User: The target is a zinc finger CHC2-type domain-containing protein from unclassified Deltaproteobacteria.

Target sequence: MNRVSDKYLRDLLREVVSLRANNCCEWPGCKNTECDPHHFFTKDNLSIRYSPESCLWLCQSHHTGRISAHSQPKIFEAMIIYYQVRTIEWLQEVIVRKNQIITVAPEIYREEQKEKLLAELKRLGIRGWRP

Starting binder: QRRRERVRRERRRLRDPRRRLERLRARARAEERRSSGSGSSSSSRVARELLSLLNYIAVAFDIIEEALEELEQ

The predicted pose of the binder on its target:
């Protein structure tokens, strides 16, 4: 059918989130560059699974460590708002997005997400990106 | 020494986000009531979820402000 796989989209998402964050951990005050995308709400939710707006770029320590987004989600959420890494308006937008219902066929949805992610890469200065 | 001045700057910087938080909480509360009265369960669910998270963040703000106040003393 088509070649837009879940893995292809996750790789694109990773590139967008990394570039948007200048490849620097987004935990307040952190400068680590070895990071992964962290979904603010579960990525099992299709409406946000490939959404860069729903992600932060976090190093291992702040993603899955002892004091991290996974182990202390309440502290994490407060910290990113308190130190203005993200805004209250952003939080509202992500909640609205995660509550959207996806009504198109999976193949069509993935093609749409590919187009959005490639457009975002282009906006961030990457042209002709090919996985 | 310079710690108290830094803490005061941090508290001043954060005043605006707290006002925006309170405005959004009030709006979410009003939206929840309107949605409940109309019988729209999906709109009411979004408003409840938003309000729940904003209330939680407000509590965390209080904890952070209290810690900053303690350092100022």
């Amino acid at each position: 059918m088509n070649r837009v796989s879940d893995k292809y989209l996750r790789d694109l998402l990773r590139e967008v989130v990394s570039l948007r964050a200048n490849n620097c951990c987004e935990w307040p005050g952190c400068k680590n560059t070895e990071c992964d995308p962290h979904h603010f709400f579960t990525k099992d939710n299709l409406s946000i699974r490939y959404s860069p707006e729903s992600c932060l770029w976090l190093c291992q320590s702040h993603h899955t460590g002892r004091i991290s987004a996974h182990s202390q989600p309440k502290i994490f959420e407060a910290m990113i708002i308190y130190y203005q890494v993200r805004t209250i308006e952003w939080l509202q937008e992500v909640i609205v997005r995660k509550n959207q219902i996806i009504t198109v066929a999976p193949e069509i949805y993935r093609e749409e997400q590919k187009e959005k992610l490639l457009a975002e890469l282009k906006r961030l200065g990457i042209r002709g990106w090919r996985p | 020494q310079r710690r108290r001045e830094r803490v005061r700057r941090e508290r001043r910087r954060l005043r605006d986000p707290r006002r925006r938080l309170e405005r959004l909480r009030a709006r979410a509360r009003a939206e929840e009531r309107r949605s409940s009265g109309s019988g729209s369960s999906s709109s009411s669910r979004v408003a409840r979820e938003l309000l729940s998270l904003l209330n939680y963040i407000a509590v965390a703000f209080d904890i952070i402000e209290e810690a900053l106040e303690e350092l100022e003393q």

Expert: All structures and changes in binding discussed here are computed predictions, not measurements.

User: Binder L53, in helix 2, rests against target F41, L91 and I95. What does L53→H do?

Expert: The variant is predicted to bind far better and becomes the working design. Histidine keeps F41 and I95, and adds contact and a hydrogen bond with target E77. Its ring probably suits a spot where nonpolar surface meets an acidic side chain.

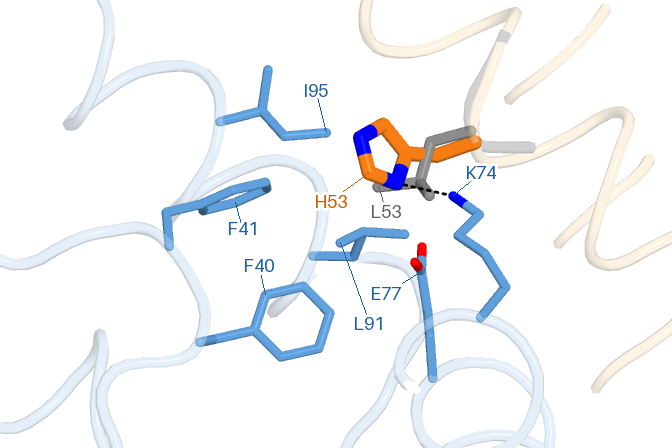
L53→H near target F41, E77, L91 and I95, with the old side chain gray, the new one orange and target residues blue. Here and below, any dashes link polar atoms that lie close in one sampled model; the discussion ignores those that don't recur across predictions.

User: What about V7→I/E10→H/S35→T/Y56→G? Binder E10 hydrogen-bonds to target Y82, Y56 touches target K74, and the other two make no steady contact.

Expert: Predicted binding is about the same, so the working design stays. H10 keeps the hydrogen bond, I7 and T35 remain uninvolved, and G56 loses K74, suggesting that the tyrosine is dispensable.

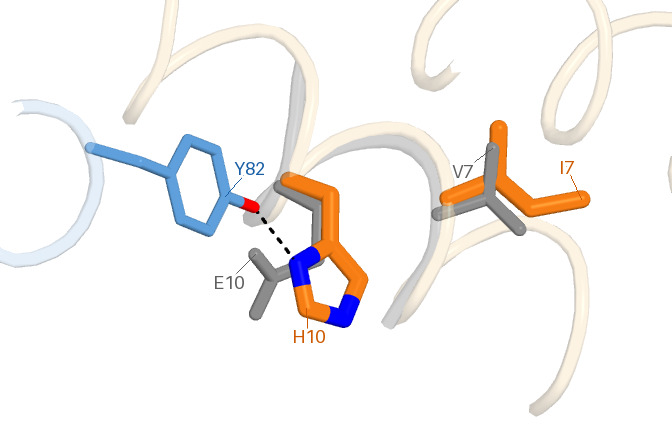
E10→H and V7→I, shown with target Y82.

User: And V46→A? This helix 2 valine lies against target V96 and N99.

Expert: It is predicted to bind worse and is dropped. Alanine only grazes target I95 and N99, and binder R13 and L24 each lose a contact. The smaller side chain may leave this patch underfilled in this design.

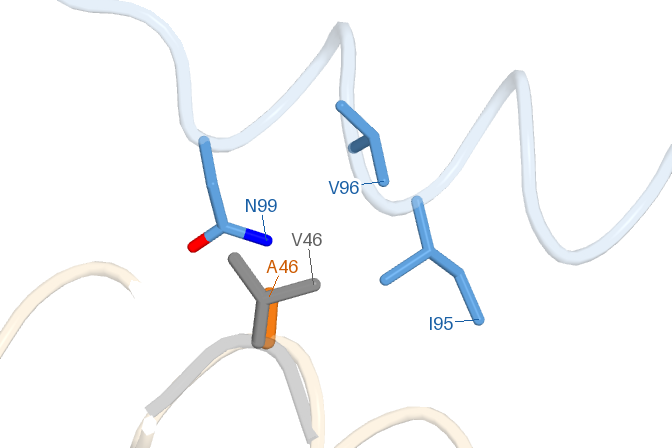
V46→A beside target I95, V96 and N99.

User: How does P17→V/H53→L/I57→F fare? Binder P17 brushes target Q84 and I88, H53 bonds to target E77, and I57 touches E77 too.

Expert: Worse binding is predicted, so we keep the working design. V17 makes only glancing contacts, while F57 reaches target E77, A78, I81 and L91. Leucine cannot supply histidine's hydrogen bond, a likely cost given the earlier single substitution there.

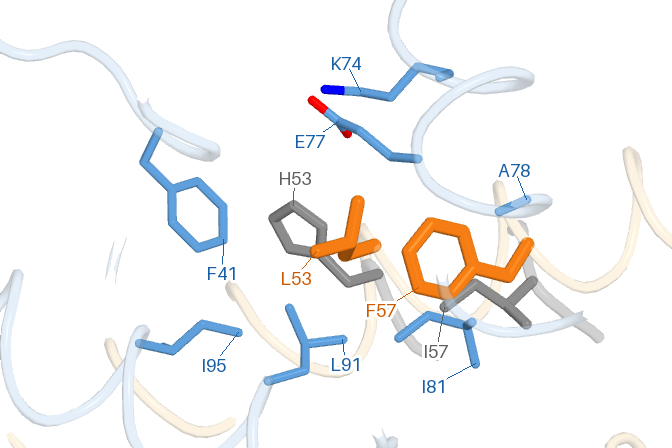
H53→L and I57→F among target F41, E77, A78, I81 and L91.

User: Take R13→E/L50→V/F61→L. Binder R13 contacts target Y82 and Y83, L50 meets Q92 and I95, and F61 meets Y82.

Expert: This variant is predicted to bind far worse and is discarded. E13 loses its contacts, V50 retains only I95, and L61 still touches Y82. Shorter side chains plausibly cover too little surface, though no one substitution can be blamed.

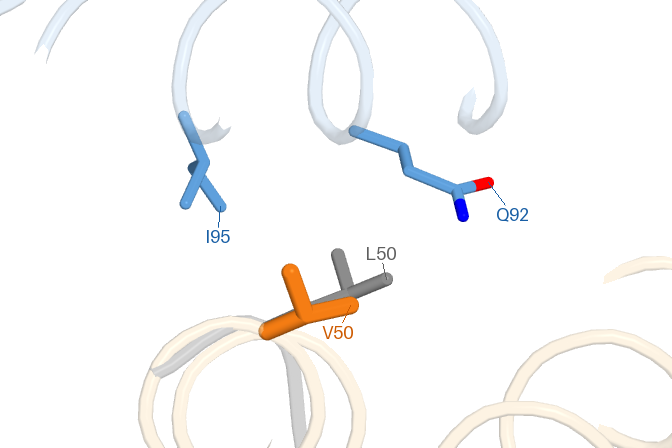
L50→V beside target Q92 and I95.

User: What of R20→Q/L21→F/L24→F in helix 1? Binder R20 forms a salt bridge with target E89, both leucines touch I88, and L24 also touches Q92.

Expert: The prediction hardly moves, and nothing is carried forward. Both phenylalanines contact I88, while the salt bridge and the Q92 contact disappear. That bridge seems inessential, unless other changes compensate.

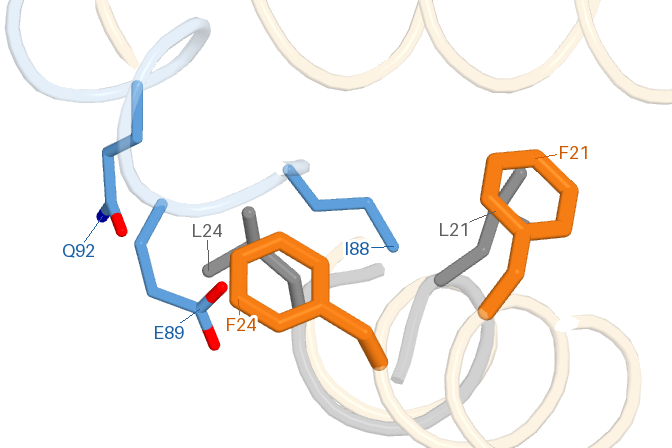
L24→F and L21→F near target I88, E89 and Q92.

User: Now R20→P/L24→M/G39→P. Binder R20 and L24 have those same partners, and loop residue G39 has no steady one.

Expert: The variant is predicted to bind better and becomes the working design. M24 spans target I88, E89 and Q92, P20 skims I88, and P39 stays off the target. Flexible methionine may fit this surface well, or proline may stiffen the loop; their effects are not separated.

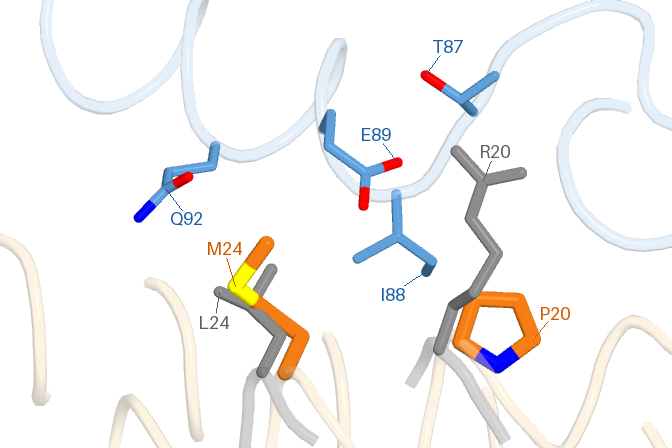
L24→M and R20→P near target T87, I88, E89 and Q92.

User: What happens with R15→H/L50→S/I64→Y? Binder R15 has a backbone hydrogen bond with target Q84, L50 covers L91, Q92 and I95, and I64 meets A78, M79 and Y82.

Expert: Predicted binding is far worse, so the variant is set aside. H15 touches Q84 without the bond, S50 only hydrogen-bonds to Q92, and Y64 keeps just Y82. Lost hydrophobic contact at 50 and 64 is a likely cause.

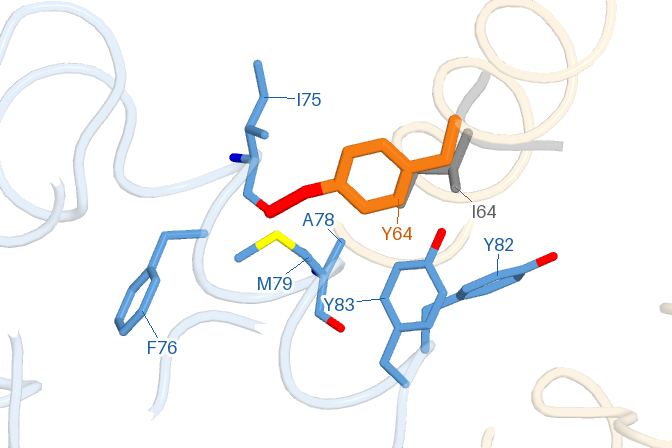
I64→Y near target A78, M79 and Y82.

User: And R15→E/R45→E/A60→M/E65→Y? Binder R15 and R45 hydrogen-bond with target Q84 and N99 respectively, A60 grazes A78, and E65 touches Y82.

Expert: This one is predicted to bind worse and is not kept. Both hydrogen bonds vanish. M60 settles against A78 and Y65 against Y82, but binder L50, I64 and L68 each lose a contact. The added bulk apparently fails to offset these losses.

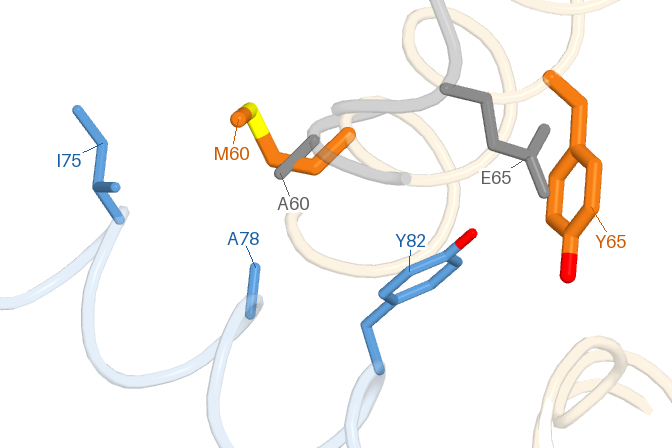
A60→M and E65→Y near target I75, A78 and Y82.

User: Consider P17→A/P20→S/V46→A. Binder P17 now touches target Y82, P20 skims I88, and V46 meets V96 and N99.

Expert: Better binding is predicted, making this the working design. A17 has no steady contact and S20 only light ones, but binder E10 and R13 re-engage Y82. Removing two prolines may let helix 1 settle differently. A46 retains V96 and N99 here, so its earlier cost may depend on context or be outweighed.

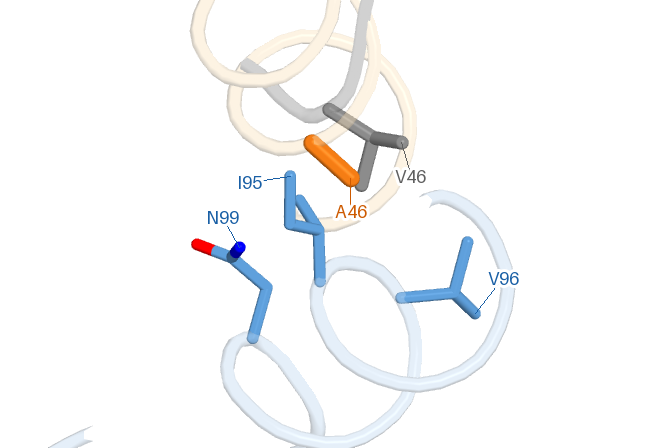
V46→A with target I95, V96 and N99.

User: What does S42→E do alone? This helix 2 serine touches target N99.

Expert: Predicted binding is essentially unchanged, so the working design stands. Glutamate extends to target Q100 and I101 and hydrogen-bonds to the I101 backbone, while binder R45 bonds to the N99 backbone. These extra contacts bring no evident gain.

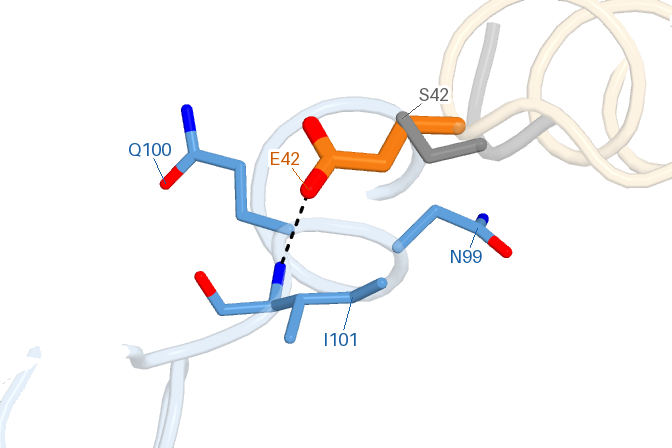
S42→E beside target N99, Q100 and I101.

User: And R13→Y? This helix 1 arginine lies along target Y82.

Expert: The variant is predicted to bind far worse and is rejected. Tyrosine only brushes Y82 and Q84, and binder E10 loses its backbone hydrogen bond with Y82. A rigid ring probably cannot follow this surface as the long, flexible arginine does.

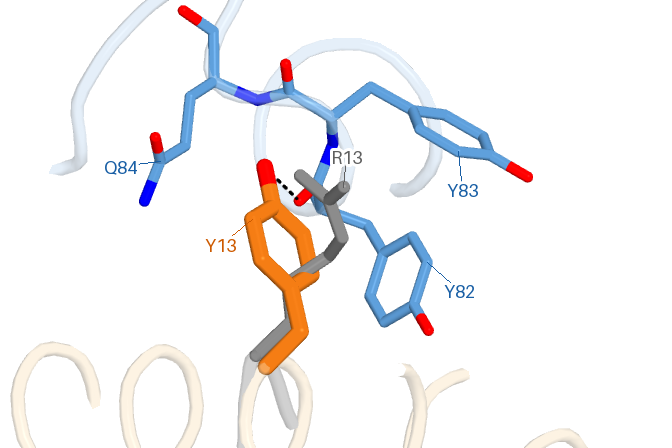
R13→Y near target Y82, Y83 and Q84.

User: How about S20→P/S38→N/S42→E/Y56→L? Binder S20 grazes target I88 and E89, loop residue S38 has no steady partner, S42 touches N99, and Y56 touches K74.

Expert: It is predicted to bind better and takes over as the working design. E42 and R45 again bond to the target backbone, L56 keeps K74, P20 skims I88, and N38 stays free. Binder L21 also gains contact with I88. Since S42→E alone was neutral, the gain presumably needs at least one of the other substitutions.

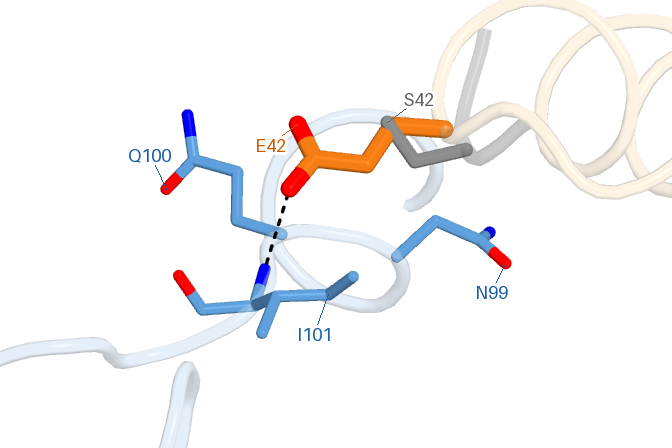
S42→E with target N99, Q100 and I101.

User: What about I57→E, where the binder's isoleucine rests against target E77?

Expert: Binding is predicted to be worse, and isoleucine stays. Glutamate touches E77 and I81 but brings two negative charges close together, so repulsion is the likely reason.

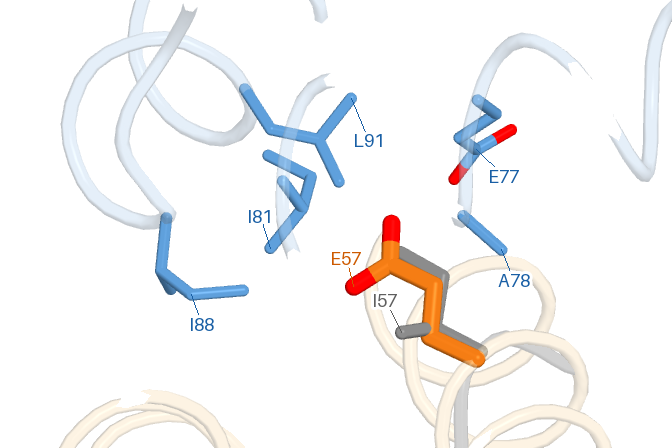
I57→E near target E77, A78 and I81.

User: Take A17→Y/L56→K/I57→M/F61→M. Binder A17 lightly touches target I81 and Y82, while the others contact K74, E77 and Y82 respectively.

Expert: Far worse binding is predicted, leaving the working design in place. Y17 gains Y82 and Q84, but M57 shifts to I81, M61 only grazes A78 and Y82, and binder I64 loses Y82. Helix 2's looser hold on Y82 may contribute, as may placing K56 against the like-charged target K74.

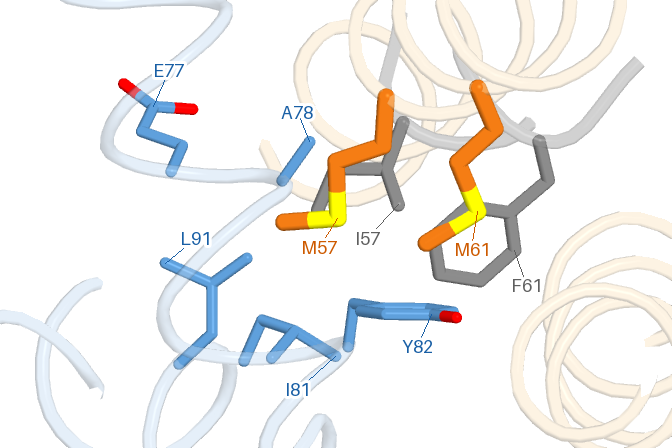
I57→M and F61→M near target E77, A78, I81 and Y82.

User: And E42→R/A46→V/I63→E? Binder E42 engages target Q100 and I101, A46 meets V96 and N99, and I63 has no steady contact.

Expert: The variant is predicted to bind about equally and is not adopted. R42 touches only N99, V46 keeps alanine's partners, and E63 remains off the target. The backbone bonds made by E42 and R45 disappear, again suggesting that they matter little.

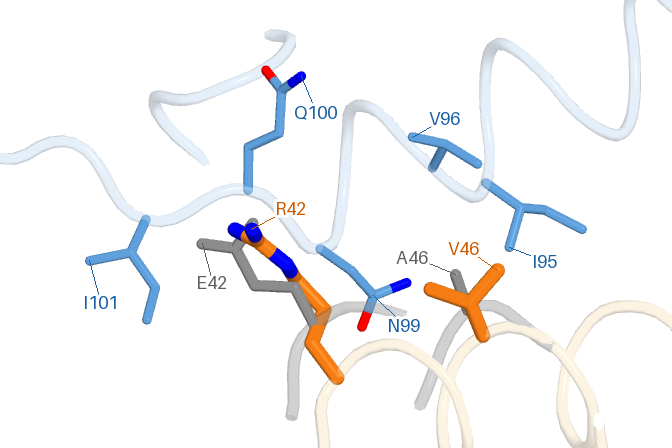
E42→R and A46→V near target V96, N99, Q100 and I101.

User: What comes of E42→D/A60→T/F61→V? Binder E42 bonds to the target's I101 backbone, A60 grazes A78, and F61 lies against Y82.

Expert: This variant is predicted to bind far worse and is dropped. D42 loses contact, T60 meets A78, and V61 hardly reaches Y82. Since position 42 tolerates other residues, suspicion falls on losing the ring at 61, or on adding two β-branched residues, which suit helices poorly.

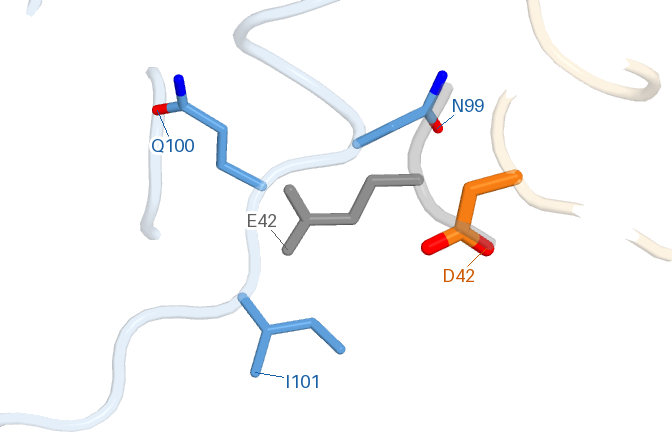
E42→D near target N99, Q100 and I101.

User: How does L21→F/L50→I/I57→V fare? Binder L21 touches target I88, L50 covers L91, Q92 and I95, and I57 meets E77.

Expert: It is predicted to bind far worse and is not kept. The modelled complex is too uncertain for contacts to explain why. F21 appeared earlier in a neutral variant, which tentatively points to 50 or 57.

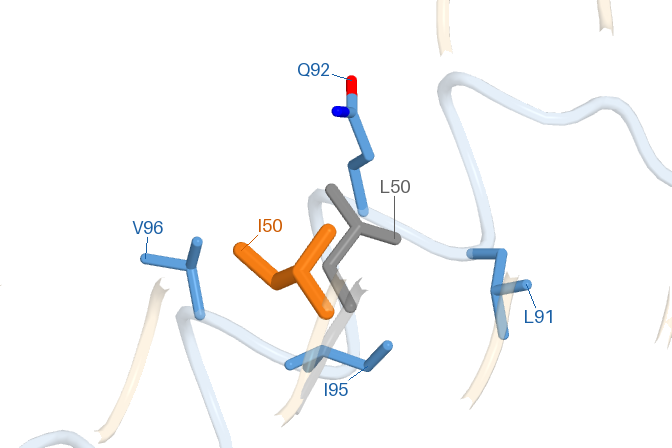
L50→I with target L91, Q92, I95 and V96.

User: Which design is best overall, and what does this target want?

Expert: The best is the working design reached with S20→P/S38→N/S42→E/Y56→L. It is predicted to bind far better than the start, with a confidently modelled interface.

Final binder: QRRRERVRRERRRLRDARRPLERMRARARAEERRSSGNPSSESSRAARELLSHLNLIAVAFDIIEEALEELEQ

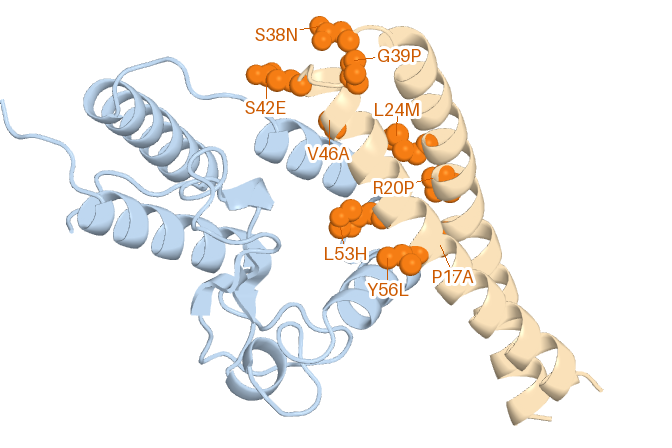
The whole final complex, with the target pale blue, the binder pale orange and side chains that differ from the start as orange spheres.

The predictions most clearly favor histidine at binder 53, touching target F41 and I95 while hydrogen-bonding to E77, and arginine at 13, lying along target Y82. Binder E10, L14, F61 and I64 also surround Y82. The predictions lean toward keeping F61, and L50 against target L91, Q92 and I95: every variant replacing either is predicted to bind far worse, though always with other substitutions present.

They also favor uncharged isoleucine at 57 beside target E77, and accept sizeable nonpolar residues at 21 and 24 over target I88. Positions 20, 42 and 56 appear more tolerant, and the preference at 46 seems to depend on context.

What the predictions disfavor is an acid at 57, tyrosine at 13 and, less certainly, smaller side chains at 50 or 61. Extra contacts alone do not ensure better predicted binding.